# Refining a minibinder against lipoprotein YjbF

The target was YjbF, a lipoprotein from Enterobacteriaceae. Its binding site combined an exposed strand near the C-terminus, a leucine-bearing N-terminal loop, and a stretch of sheet bordered by helical residues.

Target sequence: MKTLLGGDNLIEVNNLAADPLIKPAQIIDGATWTRTMGWTEYQQVRYATARSVFKWNGTDTVKVGSDETPVRVLDEEVFTDQARWHNRYWIDSEGQIRQSEQYLGADYFPVKTTLIKAAKQ

The starting design was a 64-residue minibinder: SPEIIFEQEIEEGGRTYILTISLKDGIVRPIAADPKSKMTPETIREMVEIAKLNRVIQAQIINN

Predicted structure:
Amino acid sequence: MKTLLGGDNLIEVNNLAADPLIKPAQIIDGATWTRTMGWTEYQQVRYATARSVFKWNGTDTVKVGSDETPVRVLDEEVFTDQARWHNRYWIDSEGQIRQSEQYLGADYFPVKTTLIKAAKQ
Amino acid sequence: SPEIIFEQEIEEGGRTYILTISLKDGIVRPIAADPKSKMTPETIREMVEIAKLNRVIQAQIINN
């Protein structure tokens, strides 16, 4: 199992400006996004084309301290020619991503994020 | 405040960090979740690189 802080792991993702997560409220079921991903792997760099497919999957509540925020759950299935993994995002009614769980590749530990203090009120 | 735009908790491999991201000066300031831990310059650099590749963090930067 690979970790971000254990060495050279994920080193490149392109096409970030087209990532649907930039405007999550505009995502509809079946939306797609394609990019090239690059990893270091034992002294070599490996590249793959990754395609994401997004789907809304119900509602939830995100708790940060005593604050509770209603959210919609967004699933992302990622496909490469060699592998498949699943990411998840918790998005409030204003389009703010309150939590996420993302794999950087099929054999990685997940990276979990939680928004503690939002930039905009 | 103008110094701190947003704070993001990141958990990976059983470790937890807090990133303070200021859009005014573009500086990401990682802080270990354990207040007694001290981040080395190498760990700080790696956390900045993680932020550059984290799609959620990048979306927040772009939208603010």

Every structure and binding outcome described here came from computation, and none was measured. Each design was made from, and compared with, the best one so far, called the parent.

At the outset, the binder's first strand paired with the target strand running from Lys112 to Lys117. Its first helix lay against the target's N-terminal residues, and its second helix reached toward target Leu21, Ile22 and Tyr89.

## The rim of the interface

M47V/I62E was a probable wash for binding, and the starting design remained the parent. Binder Met47, in the first helix, had rested against target Leu5, whereas the shorter valine found no lasting partner. In the second helix, glutamate still touched target Ile22, as Ile62 had. Small gains and losses elsewhere may have balanced out.

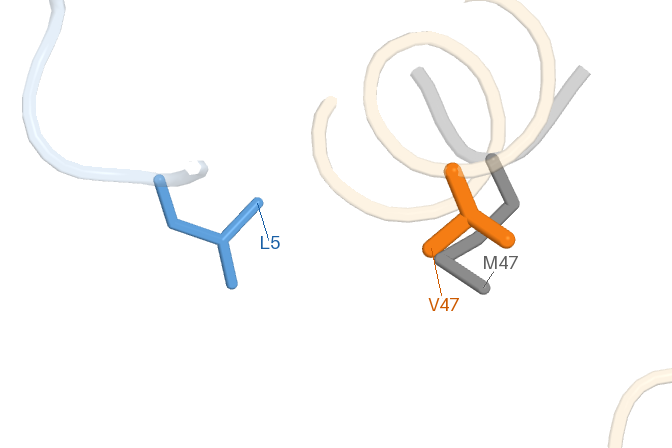
M47V beside target Leu5, with the old side chain in gray, the new one in orange and the target in blue, as in all the close-ups. Dashes in these pictures mark polar contacts in a single prediction; the text goes by what most predictions agree on, which may be fewer bonds.

The E11D mutant also looked like a wash in the prediction and was set aside. Binder Glu11, in the first strand, had made a backbone hydrogen bond with target Lys112 and leaned against that residue. Aspartate, one carbon shorter, gave up the packing but kept the bond, suggesting that the side-chain contact contributed little.

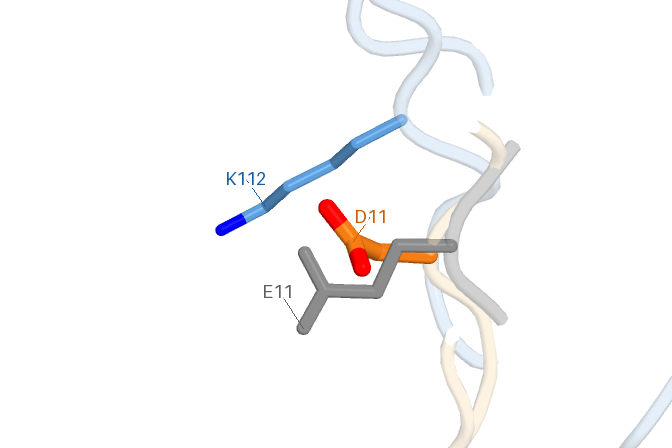
E11D next to target Lys112.

For I50R/K52Y, the computed effect on binding was essentially nil, so the parent stood. Both positions lay in the binder's first helix. Ile50 had contacted target Leu4, and arginine met target Asn9 instead. Lys52 had only grazed target Leu16, and tyrosine made no consistent contact.

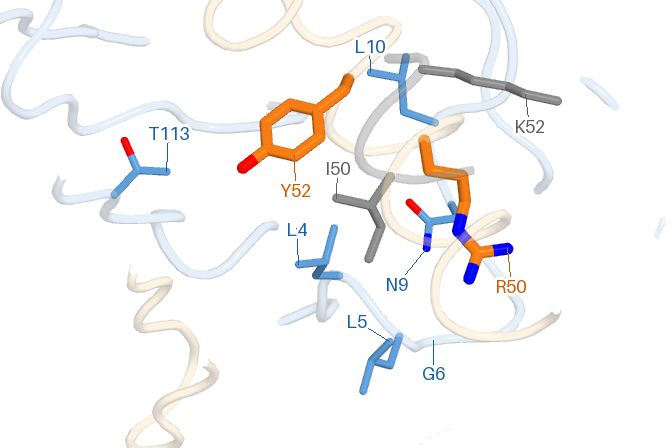
I50R/K52Y with nearby target residues, including Leu4, Asn9 and Leu10.

## The first helix and the target's N-terminal region

Binding-wise, the K38G/T43E variant was predicted to be improved, and it became the parent. Binder position 38, in a loop, had no stable target contact as either lysine or glycine. In the first helix, Glu43 reached target Leu5, which Thr43 had not, while binder Arg15 and Met47 picked up target Leu5 and Leu4, respectively. Better coverage of these leucines may have helped, but so might a more flexible loop, and neither mutation was tested alone.

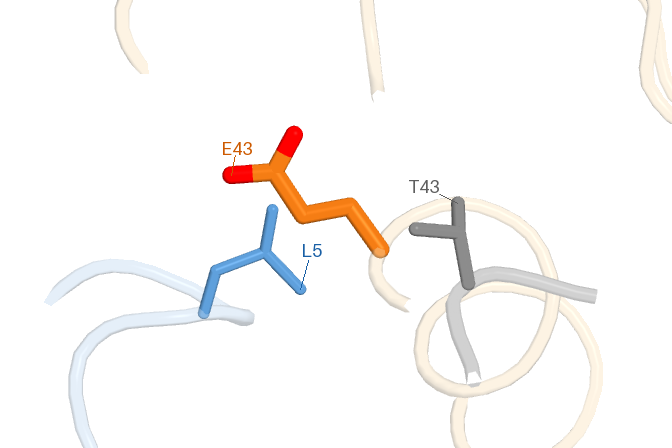
T43E alongside target Leu5.

Introducing L53N into the binder greatly raised its predicted affinity, and this design took over as parent. Leu53, at the end of the binder's first helix, had lain against target Leu10 and Ile11. Asparagine replaced that nonpolar contact with a hydrogen bond to the backbone of target Leu10. An amide side chain suits an exposed strand edge, where backbone groups need polar partners.

The binder also shifted, and its first strand slid by two residues. Binder Ile5 took over from Glu7 in pairing with target Ile116, while binder Glu7 now paired with target Thr114 and binder Glu9 with target Lys112. In this pose, binder Ile50 sat against target Leu104, Phe109 and Val111. The gain plausibly reflected the whole rearrangement as well as the new bond.

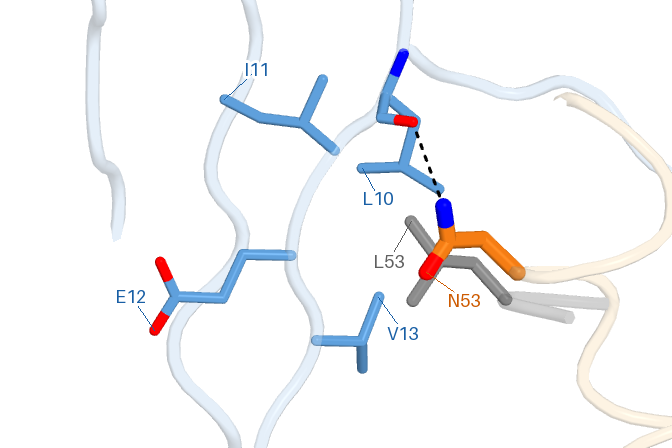
L53N beside the target segment Leu10, Ile11, Glu12 and Val13.

## The start of the first strand

I4V/F6Y was a probable severe impairment of binding and was dropped. Binder Ile4 had contacted target Ala119, which the smaller valine only brushed. Binder Phe6 had rested on target Leu115, whereas tyrosine lay by target Ala118. The strand slipped back to its original pairing, with binder Glu7 opposite target Ile116. These hydrophobic side chains may have helped hold the newer alignment, though their separate roles were unresolved.

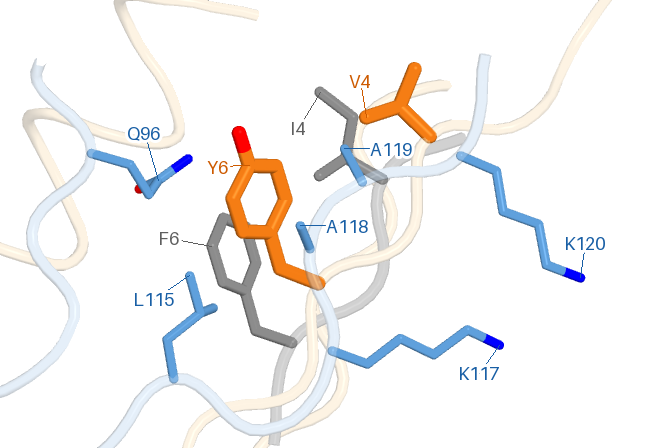
I4V/F6Y near target Leu115, Ala118 and Ala119, with the old binder laid onto the new pose.

## Along the two helices

The E43K mutant looked about even with the parent in modelled binding and was not kept. Binder Glu43 had touched target Leu4 and Leu5, while lysine scarcely reached Leu5. Binder Glu12 and Ile50 gained contacts with target Leu4 as others nearby disappeared. Because reversing the charge made little difference, this position did not appear to need an acid.

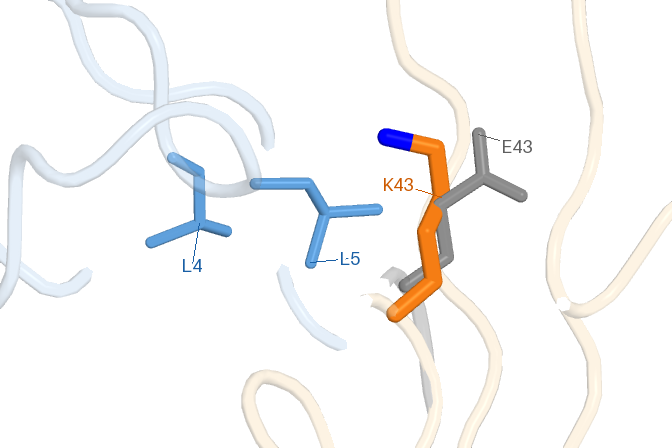
E43K near target Leu4 and Leu5.

The predicted effect of E46Y/R55K was likewise neutral, leaving the parent in place. Binder Glu46 had touched target Leu4. Tyrosine kept that contact, spread onto target Gly7, Asp8, Asn9 and Phe109, and hydrogen-bonded to the Asp8 backbone.

In the binder's second helix, Arg55 had formed salt bridges with target Asp19 and Glu76, hydrogen-bonded to target Tyr89 and lain against target Leu21 and Trp33, despite the like charge of target Arg35 nearby. Lysine preserved all of this except the Asp19 bridge. A gain at one position could have masked a loss at the other.

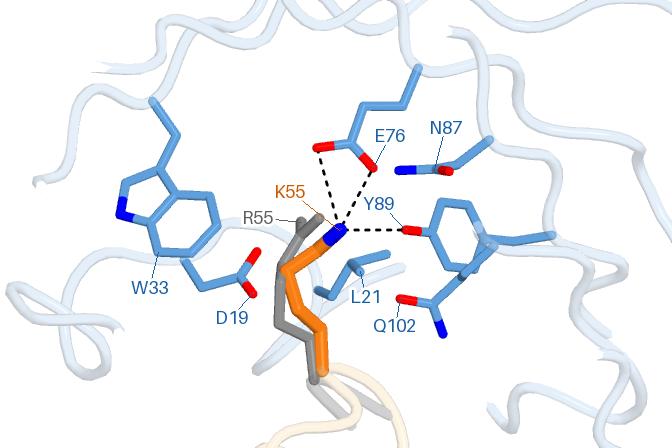
R55K among target residues including Asp19, Leu21, Trp33, Glu76 and Tyr89.

In predicted binding, the E46N variant was heavily impaired, and it was discarded. Asparagine touched target Leu5 in place of Leu4, and binder Ile10, Tyr17 and Glu42 lost their respective contacts with target Phe109, Leu4 and Leu5. These modest changes did not readily explain so large a drop. Loss of charge alone was also a poor explanation, since the design with uncharged Tyr46 had held level.

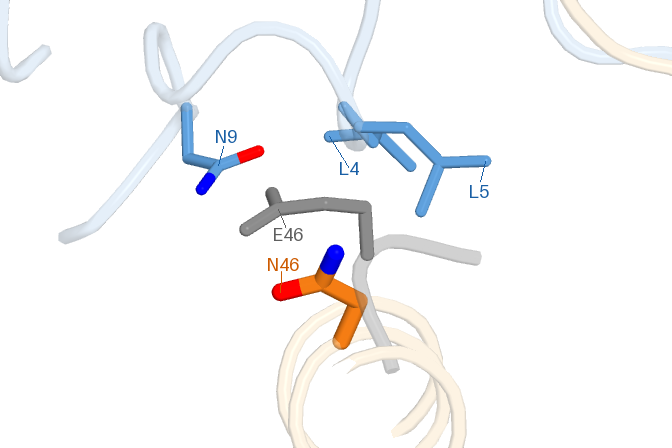
E46N with target Leu4, Leu5 and Asn9.

## The paired strand and the second helix

Introducing E7G/Q60F sharply lowered the computed affinity, so the parent was retained. Binder Glu7 had paired with target Thr114 and leaned on target Ile116. Glycine paired with target Ile116 and Lys117 instead, as the strand returned to its starting alignment. In the second helix, Gln60 had hydrogen-bonded to target Gln96, which phenylalanine's ring only skimmed. Either glycine's tendency to destabilize strands or the missing polar bond could have contributed.

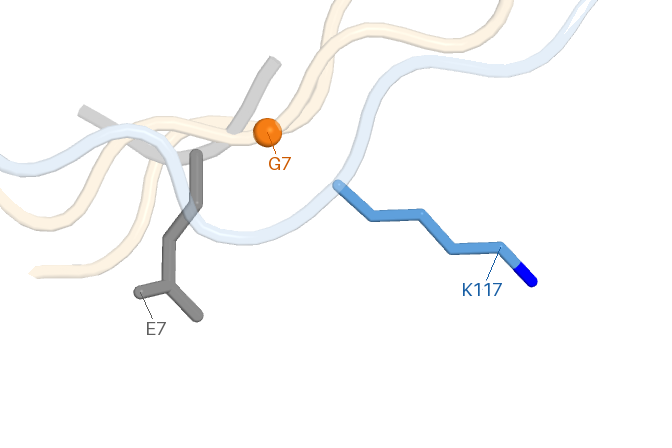
E7G near target Lys117, with the old binder laid onto the new pose.

R55F/A59F was a probable impairment of binding and went no further. Phenylalanine could not reproduce the salt bridges or hydrogen bond of binder Arg55, and it settled against target Gln102, Val111 and Thr113. Binder Ala59 had fitted against target Ile22, but the bulky Phe59 found no regular partner. The pose shifted, and binder Val56 left target Tyr89 and Ile97. Lost charge pairing and added bulk were both plausible causes.

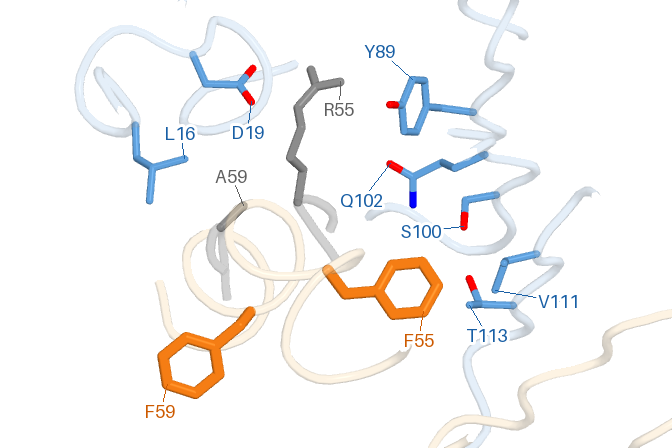
R55F/A59F with target residues including Asp19, Tyr89, Gln102, Val111 and Thr113.

## The hydrophobic patch beside Phe109

The I50D mutant looked like a major step backward in predicted binding and was rejected. Binder Ile50 had nestled against target Leu104, Phe109 and Val111. With aspartate, no reliable bound arrangement emerged, so there were no new contacts to examine. Burying a short carboxylate among nonpolar groups is costly and probably explained the result. Arginine had been tolerated here earlier, but that was before the pose changed, and its long side chain can carry its charge toward solvent.

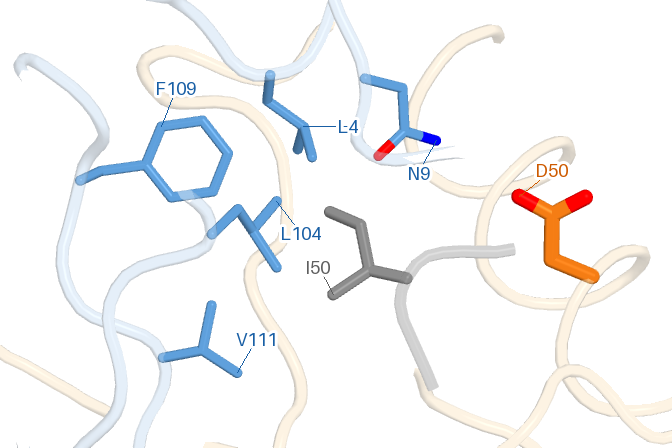
I50D laid onto the parent's pose, near target Leu104, Phe109 and Val111.

## The strand and its neighbors

The modelled effect of E3M/E9V on binding was strongly unfavorable, and the parent stayed. Binder Glu3, just ahead of the first strand, had lightly touched target Lys117 and Ala118, while methionine made no persistent contact. Binder Glu9 had paired with target Lys112, but valine paired with target Thr114 and rested on Ile116. The strand had again reverted to its original alignment. Valine may have preferred that hydrophobic neighbor, although the two mutations could not be separated.

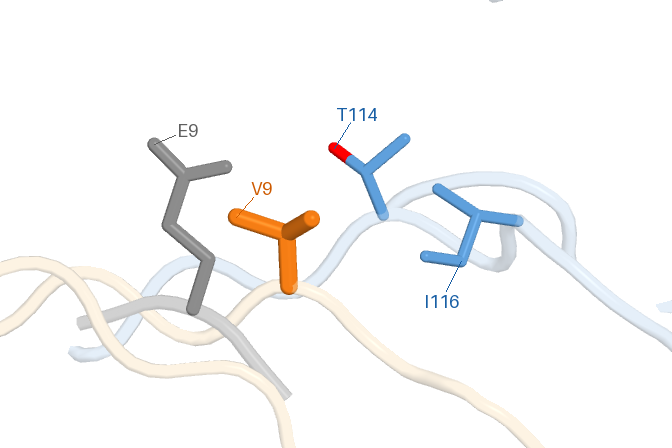
E9V with target Thr114 and Ile116, the old binder laid onto the new pose.

For binding, the E7S/E46D variant was predicted to be about unchanged, and it was not adopted. Serine preserved binder Glu7's backbone bond to target Thr114 and its contact with target Ile116. Binder Asp46 touched target Leu5 in place of Leu4, just as Asn46 had. That switch was therefore unlikely, by itself, to have caused the large loss with E46N.

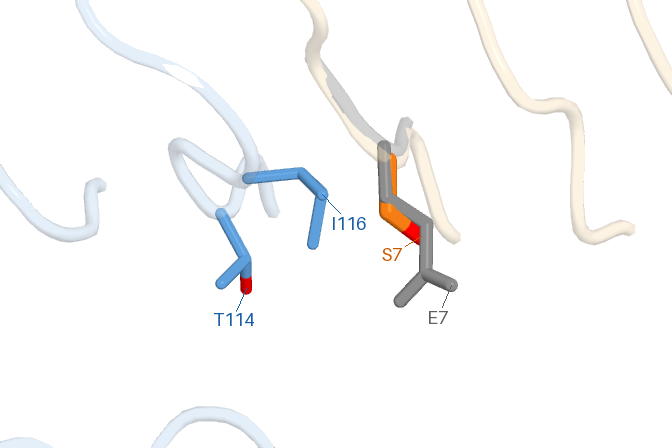
E7S opposite target Thr114 and Ile116.

Introducing E7K left the expected affinity roughly where it was, and the parent was kept. Lysine retained the backbone bond to target Thr114 and the contact with target Ile116, and added some packing against Thr114. With acidic, basic and small polar residues all accommodated, binder position 7 seemed to work mainly through its backbone.

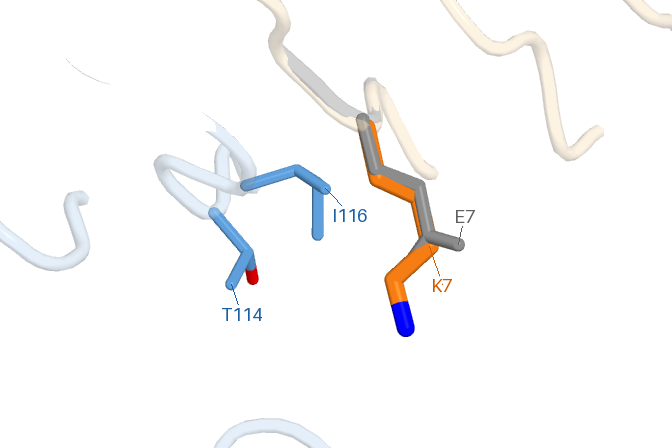
E7K opposite target Thr114 and Ile116.

I10V was a probable wash for binding and was not carried forward. Binder Ile10, in the first strand, had contacted target Phe109 and Val111, and valine reached both. The two residues are hydrophobic, beta-branched and well suited to strands, so the extra carbon appeared dispensable.

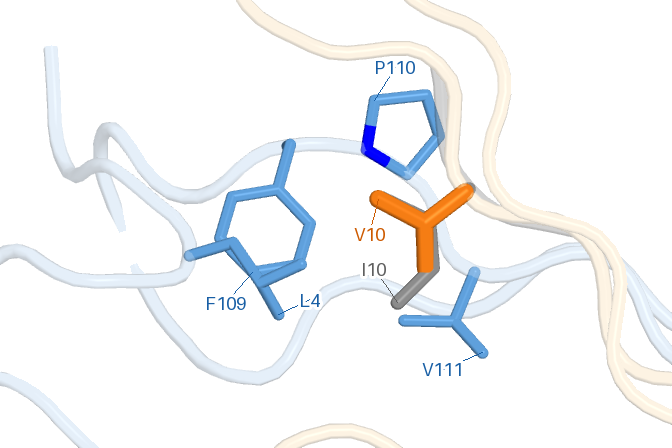
I10V near target Phe109 and Val111.

## Helix contacts around Leu10 and Tyr89

The E43K/E49Q mutant looked like a draw in the prediction, so the parent remained. Binder Lys43 again loosened the contact that Glu43 had made with target Leu4 and Leu5. Binder Glu49 had just brushed target Asn9, whereas glutamine lay against it and hydrogen-bonded to the backbone of target Leu10. Since E43K alone had been neutral, this added bond seemed to offer little in a parent whose Asn53 already engaged that backbone.

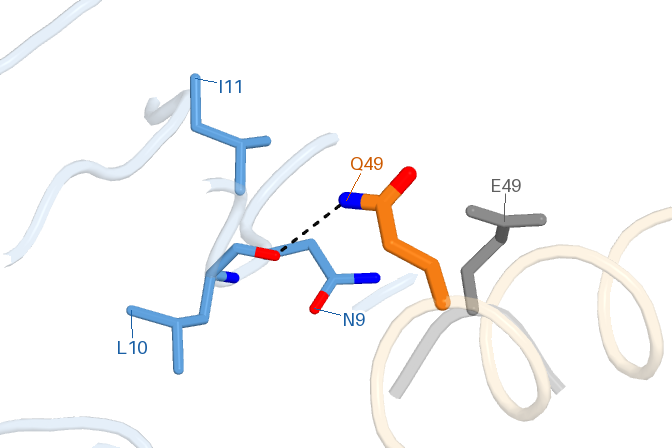
E49Q beside target Asn9, Leu10 and Ile11.

The computed effect of I10V/V56L on binding was highly unfavorable, and the design was dropped. Binder Val10 now made only glancing contacts with target Val111, Lys112 and Thr113. In the second helix, Val56 had fitted against target Tyr89 and Ile97, but leucine lay against target Gln102 instead, and binder Gln60 lost its bond to target Gln96. Because I10V alone had been neutral, the result pointed to V56L, alone or in this combination. Leucine was probably too long for the space that valine had filled.

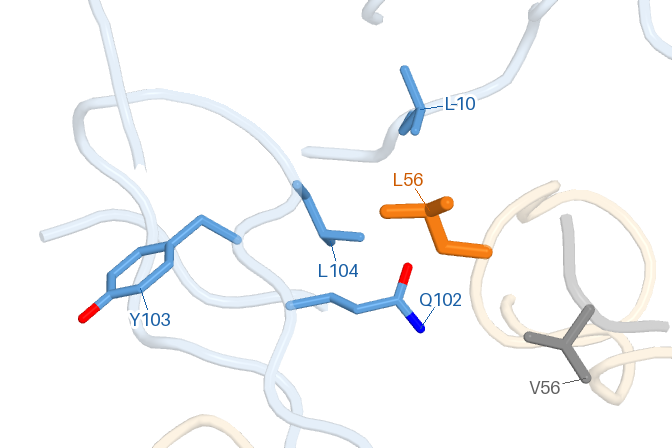
V56L near target residues including Leu10, Gln102 and Leu104, with the old binder laid onto the new pose.

## What the target favored

The best design carried K38G/T43E/L53N. Its predicted binding was far better than that of the starting design, and its interface was modelled with confidence.

Final sequence: SPEIIFEQEIEEGGRTYILTISLKDGIVRPIAADPKSGMTPEEIREMVEIAKNNRVIQAQIINN

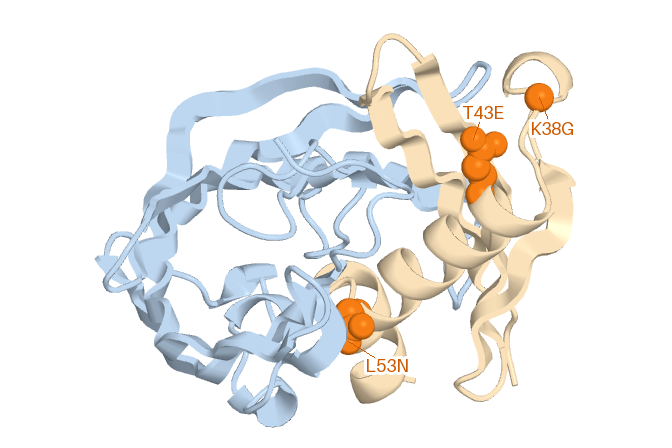
The whole final complex, with the target in pale blue, the binder in pale orange and the side chains that differ from the start as orange spheres.

The predictions favored asparagine at binder position 53, bonded to the backbone of target Leu10, together with a strand alignment that placed binder residues 5, 7 and 9 opposite target Ile116, Thr114 and Lys112. They also favored hydrophobic residues on the target's Phe109 and Val111 patch, namely isoleucine at binder position 50 and isoleucine or valine at position 10. In the second helix, they supported arginine, or possibly lysine, at position 55 facing target Glu76, and the compact Val56 against target Tyr89 and Ile97.

Binder positions 7 and 43 tolerated either charge, and extra contacts from positions 46 and 49 brought no evident predicted gain. The single mutations to avoid were I50D and E46N. Results from paired mutations also argued against leucine at position 56, aromatic rings at positions 55 and 59 together, and changes that returned the strand to its original alignment, as all three such designs had much weaker predicted binding.